# Redesigning a minibinder for a Bradyrhizobium short-chain dehydrogenase

The target was a short-chain dehydrogenase from Bradyrhizobium, possibly a single domain of it.

Target sequence: MSGELRNCNVVITGASAGVGRAAAHRFARAGARVGLIARDADALNDVKGELEGLGGAGFVAPADVSNPDEVFAAADSIVRQFGPIDVWINDAMVTVFSPVWKTSRA

Starting binder: DELRIFFNAENMEITFRLSDDRFLIARYARDPETGRRILRLYEYDRETDRETLIRTIPVEGEAVRVEYGGRTFVFVFN

In silico complex, binder last:
């Protein structure tokens, strides 16, 4: 399968259904490693299984995106699994928040 | 060399790391007045916490090619 995004670490919020789930498939088909953020861990596990069926890689990171601490923890877990995040994707139905890049931390 | 990025719906936002402190933010939406598909590109500076609009690109086909920050982006729609 395509390696256009080989070694690219992508995080998708709202990844359990709809636009976010479809984006997860598309990026995985392009070779990306996909961190999956949504509240519903069981639905995220289904998406991960679908990505693996496509020959891609997914990592389930459950979080309520309205809670910044949960988003930070999810992002940290994805970084531990895949390494630094290259691309962060928010779909239309998710509060925009890019925690690792939007704030200055000492 | 070139990074192919997929917008599979309107109102998606995709942020790319350019360096430790600089990010490119791509927002795809329809103009509410004209209905035109528009890609807006912003640079985010983490040190100042500022987003600056750098390009507004009407989307008239399946893809838009942009060179920015030493990288080539190919934004693919649908």
């Amino acid at each position: 399968m395509s390696g256009e995004l080989r070694n690219c670490n992508v995080v998708i919020t709202g990844a359990s259904a709809g636009v976010g789930r479809a984006a997860a498939h598309r990026f995985a088909r392009a070779g990306a490693r996909v961190g999956l953020i949504a509240r519903d861990a069981d639905a995220l596990n289904d998406v991960k299984g679908e990505l693996e069926g496509l020959g891609g890689a997914g990592f389930v990171a459950p979080a309520d995106v309205s809670n910044p601490d949960e988003v930070f923890a999810a992002a940290d877990s994805i970084v531990r699994q895949f390494g630094p995040i290259d691309v962060w994707i928010n779909d239309a139905m998710v509060t925009v928040f890019s925690p690792v890049w939007k704030t200055s931390r000492a | 060399d070139e990074l192919r990025i997929f917008f599979n719906a309107e109102n998606m936002e995709i942020t790319f790391r350019l360096s430790d402190d600089r990010f490119l933010i791509a927002r795809y939406a329809r103009d509410p007045e004209t209905g035109r598909r528009i890609l807006r590109l912003y640079e985010y500076d983490r040190e100042t916490d500022r987003e600056t609009l750098i390009r507004t690109i009407p989307v008239e086909g399946e893809a838009v090619r942009v060179e920015y920050g030493g990288r080539t982006f190919v934004f693919v729609f649908n």

Every structure and binding change described here was computed, and none was measured in a laboratory.

## Trial 1

We begin on the binder's second strand, with leucine in place of Glu13 and lysine in place of Arg17. Glu13 had hydrogen-bonded to target Asn90 through both backbone and side chain, and Arg17 had paired backbones with target Asp86.

Relative to the starting design, this made a far poorer predicted binder, with no reliable placement on the target. Leucine cannot form a side-chain hydrogen bond, which may have mattered, though Lys17 could share the blame.

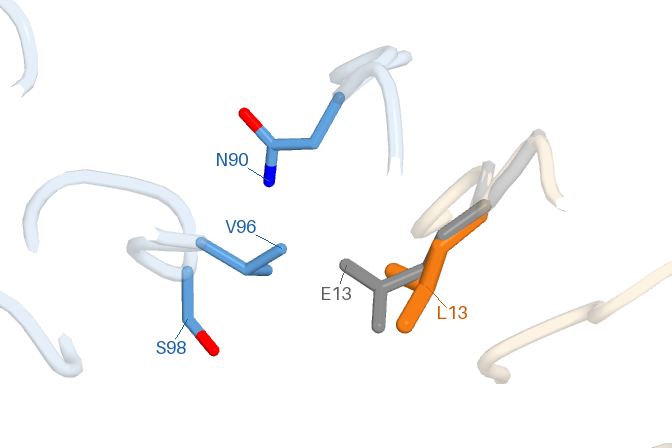
Leucine in place of Glu13 near target Asn90, Val96 and Ser98, with the old side chain gray, the new one orange and target residues blue. The close-ups each come from a single predicted structure, whose polar contacts are dashed; some don't hold up in repeat predictions, and the text doesn't count them.

## Trial 2

Next came phenylalanine in place of loop residue Asn8 and methionine in place of second-strand Ile14. Asn8 had hydrogen-bonded to the backbone of target Val19 and touched Ala23, while Ile14 had rested on target Ile89.

For this binder, the pair was predicted to help binding and became the incumbent. Met14 reached target Phe27, Val87 and Ile89. Phe8 found no lasting partner, but its neighbor Phe7 now met target Arg26 and Phe27, so the benefit may have been partly indirect.

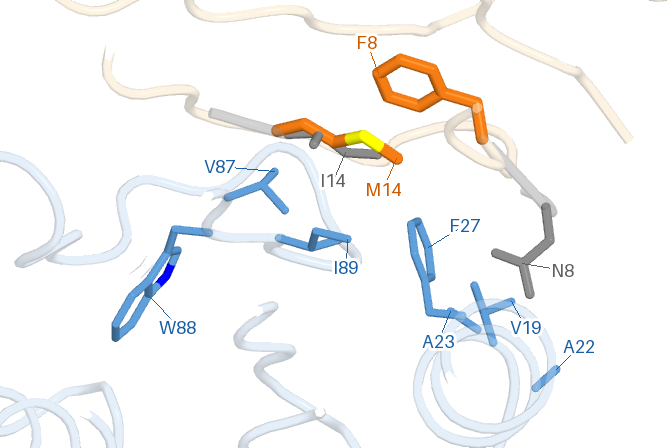
Methionine in place of Ile14 and phenylalanine in place of Asn8, with target Val19, Ala23, Phe27, Val87 and Ile89.

## Trial 3

Here we had proline in place of Phe6, a loop residue lying against target Leu5 and Phe27, and tyrosine in place of Phe16, a strand residue on target Val87.

The predicted effect on binding was favorable, and both substitutions were carried forward. Pro6 kept the old contacts and added target Arg26, while Tyr16 only grazed the target. Binder Phe7 left target Phe27 and Ala30 and settled on the helix at Val19, Ala22 and Ala23. Proline restricts the backbone, so it plausibly held the loop in a shape that presented this ring.

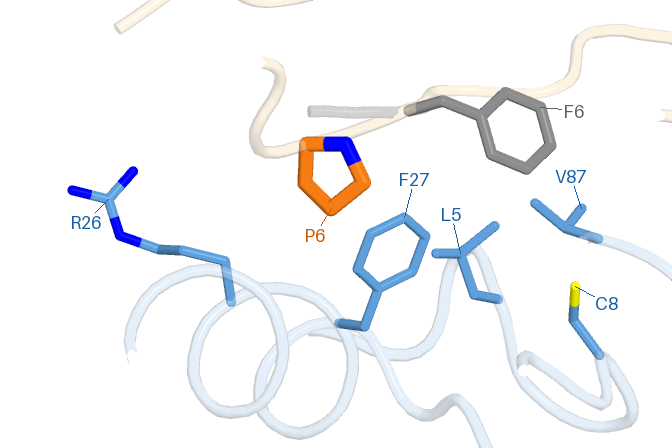
Proline in place of Phe6, with target Leu5, Arg26 and Phe27.

## Trial 4

This trial put alanine in place of first-strand Arg4, which had brushed target Glu4 and Leu5, and isoleucine in place of third-strand Phe23, which had leaned on target Trp101.

The change was computed to be neutral, and the incumbent stayed. Ala4 touched target Glu4 and Ile23 still met Trp101, suggesting that neither large side chain was essential here.

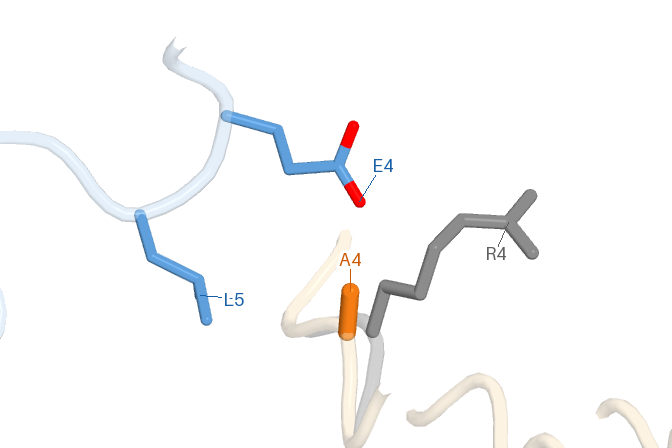
Alanine in place of Arg4, with target Glu4 and Leu5.

## Trial 5

Now take alanine in place of Phe7 and glutamate in place of third-strand Arg27. Phe7 had covered target Val19, Ala22, Ala23 and Arg26, whereas Arg27 had no regular partner.

Against the incumbent, this made a far poorer predicted binder. The binder shifted, Ala7 merely skimmed target Ala23, and Glu27 remained unengaged. Small alanines leave room on a helix face for a broad side chain, so losing the ring was the likelier cause.

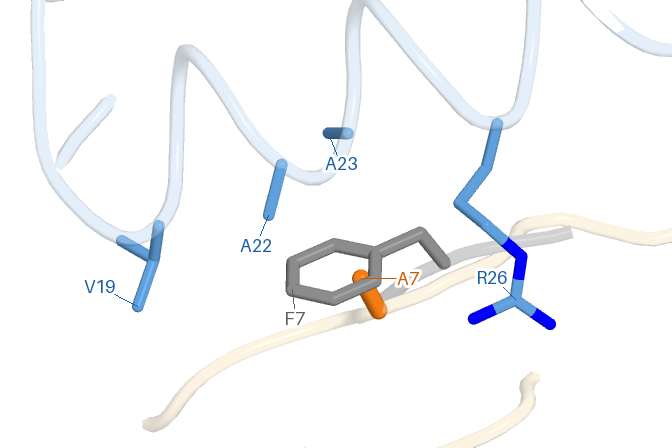
Alanine in place of Phe7, with target Val19, Ala22, Ala23 and Arg26.

## Trial 6

Valine in place of Phe7, the ring on that helix, came with aspartate in place of second-strand Asn11, which had lightly touched target residues Asn90 through Met93.

The pair was expected to hinder binding severely and was dropped. Asp11 rested on target Ala92, but Val7 only brushed Arg26. Valine is hydrophobic yet probably too short to span the patch, although the new charge may also have contributed.

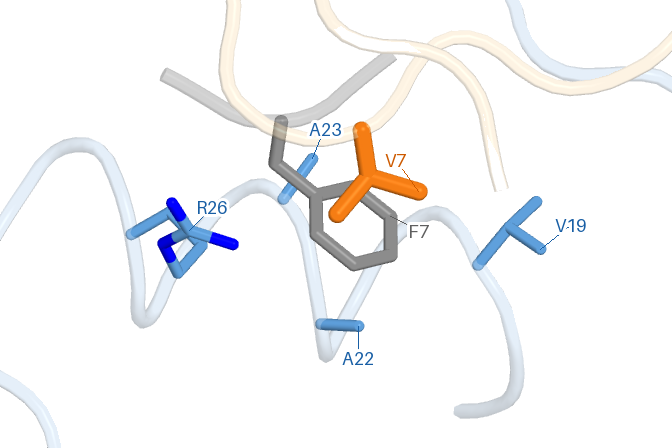
Valine in place of Phe7, with target Val19, Ala22, Ala23 and Arg26.

## Trial 7

Two loops changed, with lysine in place of Pro6 and lysine in place of Arg46. Pro6 had sat against target Leu5, Arg26 and Phe27. Arg46 had lain on target Trp101 and hydrogen-bonded to its backbone.

The modelled effect was strongly unfavorable, and the incumbent stood. No dependable complex emerged to inspect, but Lys6 would both loosen the loop and bring positive charge near target Arg26.

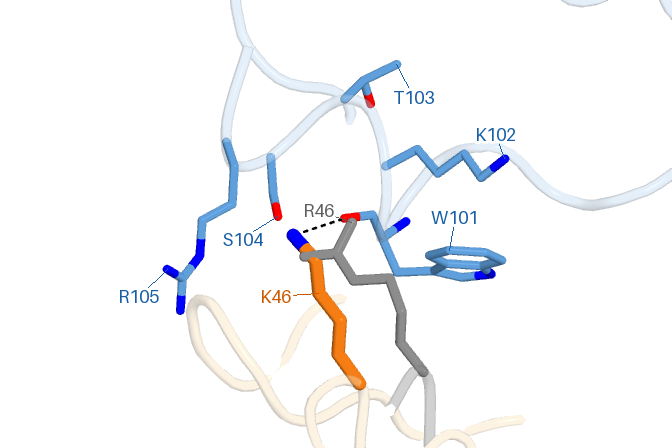
Lysine in place of Arg46, with target Trp101, Lys102 and Ser104.

## Trial 8

Next were tyrosine in place of Phe7, on the target's Val19 to Arg26 patch, and tyrosine in place of Phe23, on target Trp101.

The change was predicted to be neutral and was not kept. Tyr7 preserved all the helix contacts, consistent with an aromatic ring being what mattered. Tyr23 left target Trp101 and just reached Pro99, at no evident cost.

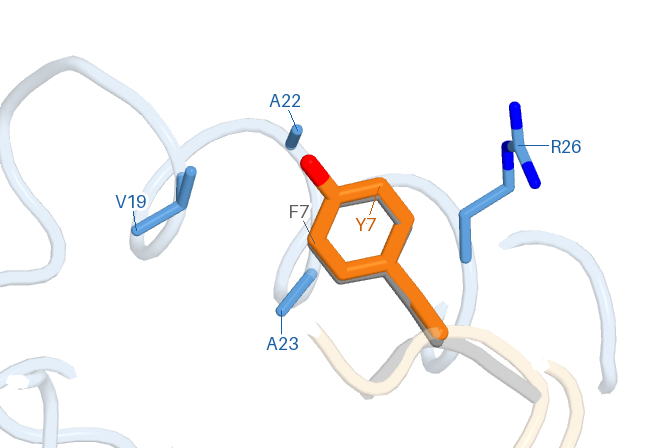
Tyrosine in place of Phe7, with target Val19, Ala22, Ala23 and Arg26.

## Trial 9

Back on the second strand, we had aspartate in place of Met12, which had touched target Val19 and Asp91, and glutamine in place of Glu13, the partner of target Asn90.

The result was a far poorer predicted binder than the incumbent. Asp12 hydrogen-bonded to the backbone of target Ala92 but abandoned Val19. Gln13 kept only the backbone bond to target Asn90, and binder Phe7 lost part of its patch. Either the lost hydrophobic cover or the lost side-chain bond could have been responsible.

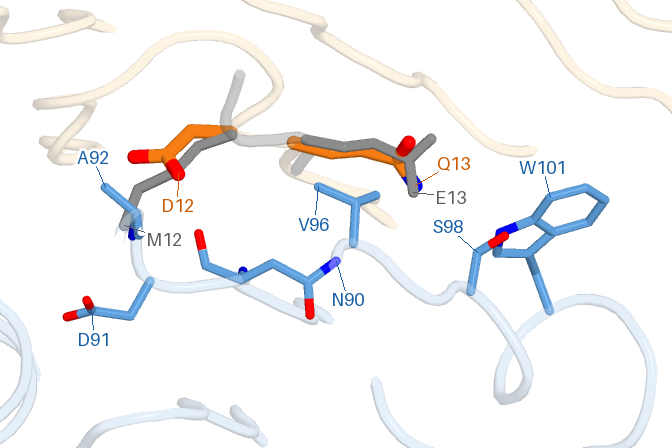
Aspartate in place of Met12 and glutamine in place of Glu13, with the old binder laid onto the new pose near target Asn90, Asp91 and Ala92.

## Trial 10

This trial combined leucine in place of the helix-covering Phe7 with asparagine in place of Glu51, a fifth-strand residue without a steady partner.

For this binder, the pair was computed to hinder binding and was set aside. Neither new residue held on to the target. Leucine's branched shape apparently could not stand in for a flat ring, though the loss was milder than in the alanine and valine trials.

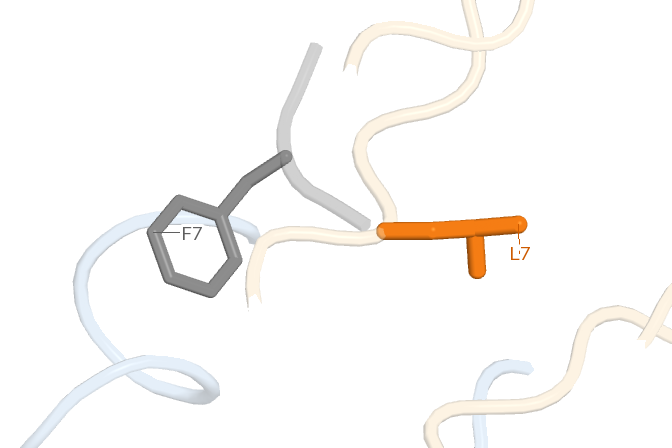
Leucine in place of Phe7, with the old binder laid onto the new pose and no target residue close enough to draw.

## Trial 11

Then came phenylalanine in place of Tyr44, by now unengaged on the fourth strand, and leucine in place of Arg46, which had touched and hydrogen-bonded to target Trp101.

The predicted effect was essentially null, leaving the incumbent unchanged. Phe44 stayed unengaged, and Leu46 lay against target Trp101 and Lys102. Arginine's charge and hydrogen bond thus seemed dispensable, pointing suspicion in trial 7 toward Lys6.

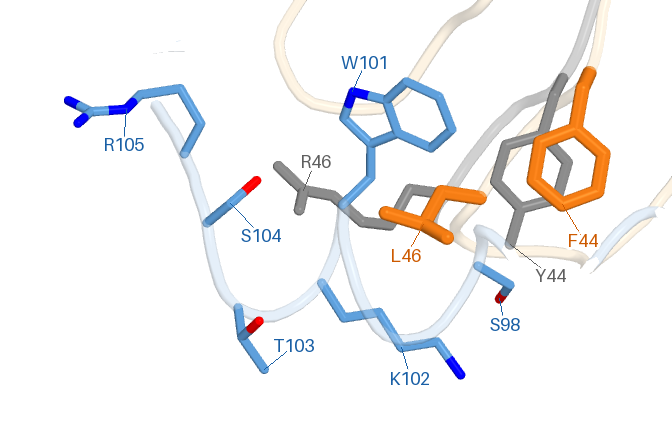
Leucine in place of Arg46 and phenylalanine in place of Tyr44, with target Trp101 and Lys102.

## Trial 12

Here aspartate in place of Phe23, which had rested on target Trp101, accompanied phenylalanine in place of the unengaged Tyr44.

The change was modelled as neutral and was not adopted. Asp23 made no lasting contact, while Phe44 touched target Pro99. Tolerating a charge in exchange for a ring suggested that this edge of the interface contributed little.

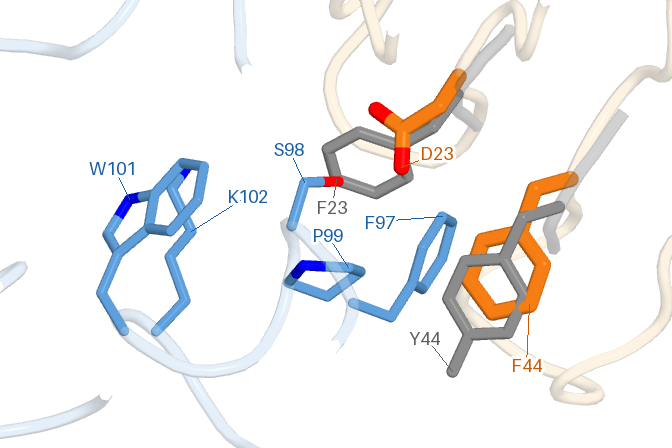
Aspartate in place of Phe23 and phenylalanine in place of Tyr44, with target Pro99 and Trp101.

## Trial 13

Consider methionine in place of Asn11, lightly touching the target around Ala92, and glutamate in place of Asn78, the binder's free final residue.

These made a far poorer predicted binder than the incumbent. Met11 reached target Val19 and Ile89, and Glu78 formed a salt bridge with target Arg26. However, the binder moved, its Pro6 losing target Leu5 and its Ala9 losing target Val19. The attractive new contacts may have come at the expense of a better arrangement.

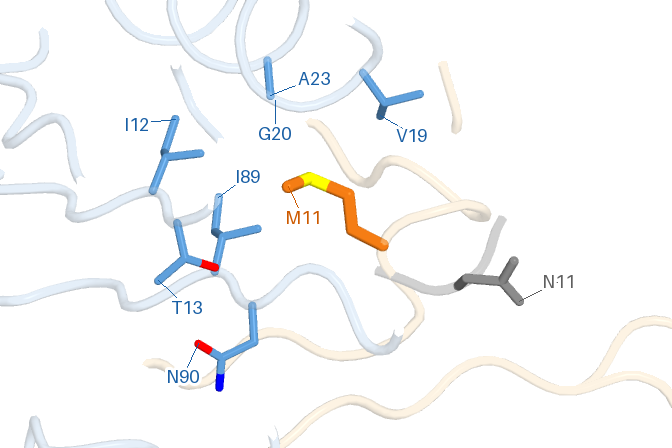
Methionine in place of Asn11, with target Val19, Ala23 and Ile89.

## Trial 14

At the chain's ends, we had arginine in place of first-strand Leu3, which had grazed target Leu5 and Val87, and tryptophan in place of the unengaged Asn78.

The pair was expected to hinder binding greatly and was discarded. Arg3 skimmed target Glu4 and Leu5, Trp78 met target Arg26, and binder Ala9 lost target Val19. Charge may suit Leu3's hydrophobic surroundings poorly, but these small contact changes hardly explained so large a loss.

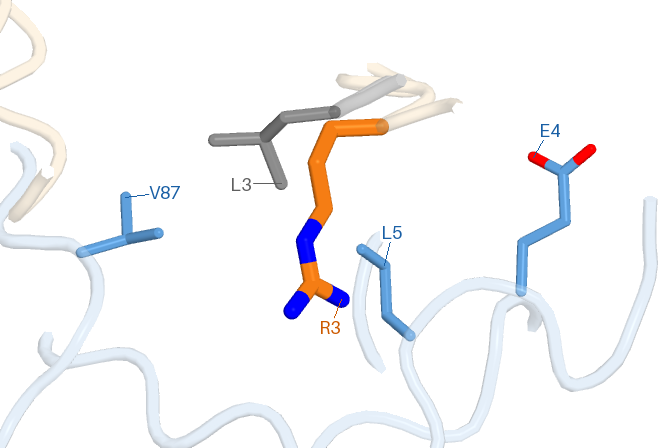
Arginine in place of Leu3, with target Glu4, Leu5 and Val87.

## Trial 15

Next came glutamine in place of Met12, which had touched target Val19 and Asp91, and methionine in place of the unengaged Arg27.

The computed effect was strongly unfavorable, so the incumbent remained. Gln12 still touched target Val19 and hydrogen-bonded to Asp91, while Met27 found no partner. The contacts offered no clear explanation, although a polar amide may cover valine less favorably than methionine does.

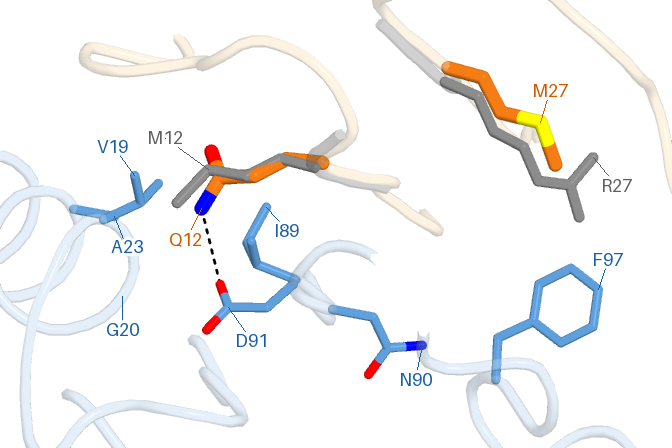
Glutamine in place of Met12 and methionine in place of Arg27, with target Val19, Asp91 and Phe97.

## Trial 16

This trial put leucine in place of first-strand Ile5, on target Phe27, and isoleucine in place of Met14, on target Val87 and Ile89, restoring the original residue there.

The change was predicted to help binding and gave a new incumbent. Leu5 kept target Phe27, and Ile14 kept only Ile89. Binder Leu3 now rested on target Leu5, Phe7 added target Phe27, and Arg17 regained its backbone pairing with target Asp86. Isoleucine favors strands and may have steadied that pairing, but neither substitution was tested alone.

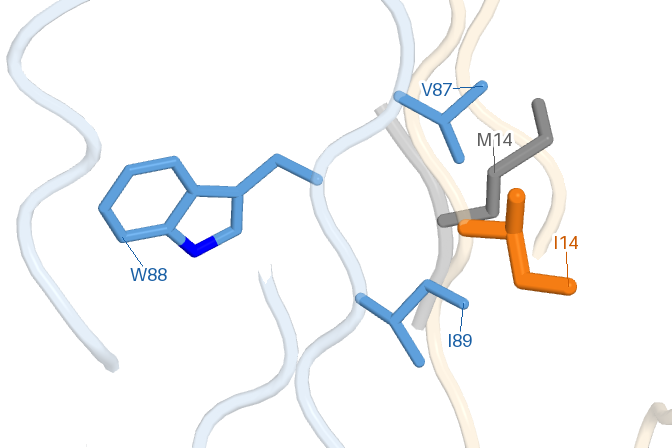
Isoleucine in place of Met14, with target Val87, Trp88 and Ile89.

## Trial 17

Now we had lysine in place of Leu3, resting on target Leu5, and isoleucine in place of Phe23, resting on target Trp101.

Relative to the new incumbent, this made a far poorer predicted binder. Both positions disengaged, and binder Phe7 lost target Val19 and Ala22. Since Ile23 had been tolerated earlier, the charged Lys3 was the stronger suspect.

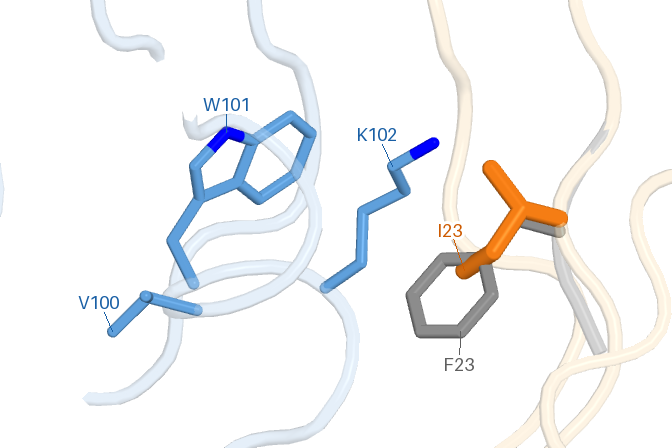
Isoleucine in place of Phe23, with target Val100, Trp101 and Lys102.

## Trial 18

Within one loop came leucine in place of Pro6 and isoleucine in place of Ala9. Pro6 had touched target Leu5, Arg26 and Phe27, its backbone hydrogen-bonding to Arg26. Ala9 had touched target Val19.

The pair was modelled as hindering binding badly and was dropped. Leu6 retained only target Phe27. Ile9 spread over target Val19, Ala22 and Ala23, while binder Phe7 lost Val19 and Ala22. A looser loop or a bulkier neighbor may have displaced the ring.

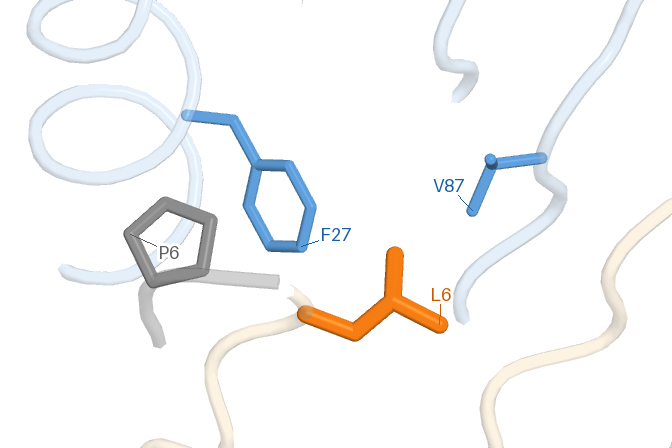
Leucine in place of Pro6, with the old binder laid onto the new pose near target Phe27 and Val87.

## Trial 19

Here isoleucine in place of Leu3, on target Leu5, joined alanine in place of Pro6, on target Leu5, Arg26 and Phe27.

The predicted effect was strongly unfavorable, and the incumbent held. Ile3 only grazed target Leu5, Ala6 kept just target Arg26, and binder Phe7 lost target Val19, Ala22 and Ala23. This again fitted the idea that proline positioned the ring, although Ile3 may have contributed.

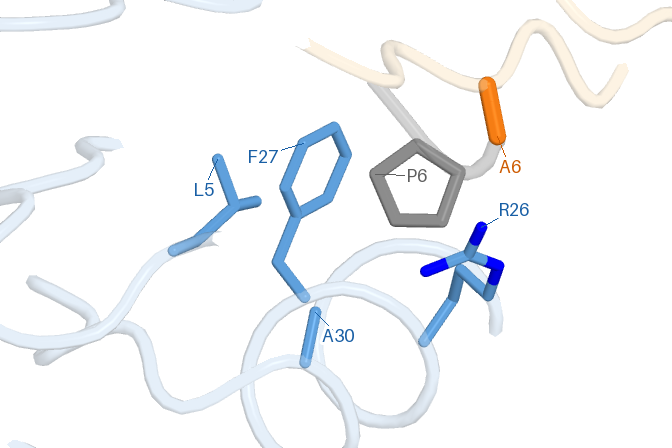
Alanine in place of Pro6, with target Leu5, Arg26, Phe27 and Ala30.

The best design overall came from trial 16, with a confidently modelled interface and far better predicted binding than the start. It carried leucine in place of Ile5, proline in place of Phe6, phenylalanine in place of Asn8 and tyrosine in place of Phe16.

Final binder: DELRLPFFAENMEITYRLSDDRFLIARYARDPETGRRILRLYEYDRETDRETLIRTIPVEGEAVRVEYGGRTFVFVFN

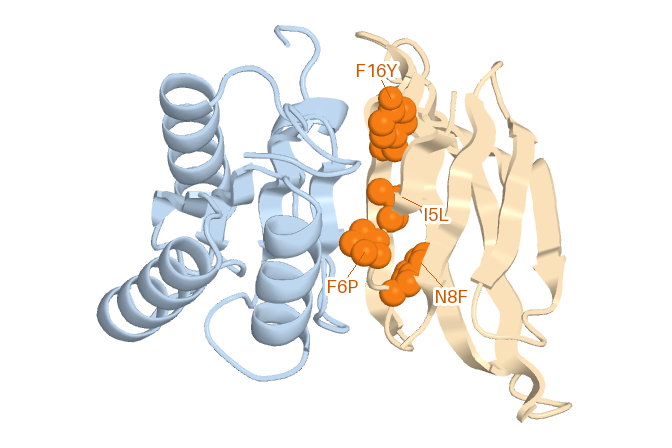
The final complex, with the target pale blue, the binder pale orange and side chains that differ from the start as orange spheres.

So what does this target want? Substitutions always came in pairs, so these preferences are inferences. The predictions favor an aromatic ring at binder position 7, covering target Val19, Ala22, Ala23, Arg26 and Phe27, with proline before it and a small residue at 9. They favor leucines at binder positions 3 and 5, against target Leu5 and Phe27.

They also favor a binder strand paired with target Asp86, Trp88 and Asn90, carrying hydrophobic residues at 12 and 14 against target Val19 and Ile89, and glutamate at 13 to hydrogen-bond with Asn90. Binder positions 23, 44 and 46, near target Trp101, appear forgiving.

The predictions disfavor losing the proline or the ring, placing positive charge at binder position 3 or a polar residue at 12, and gaining new contacts that pull the loop off the target's helix.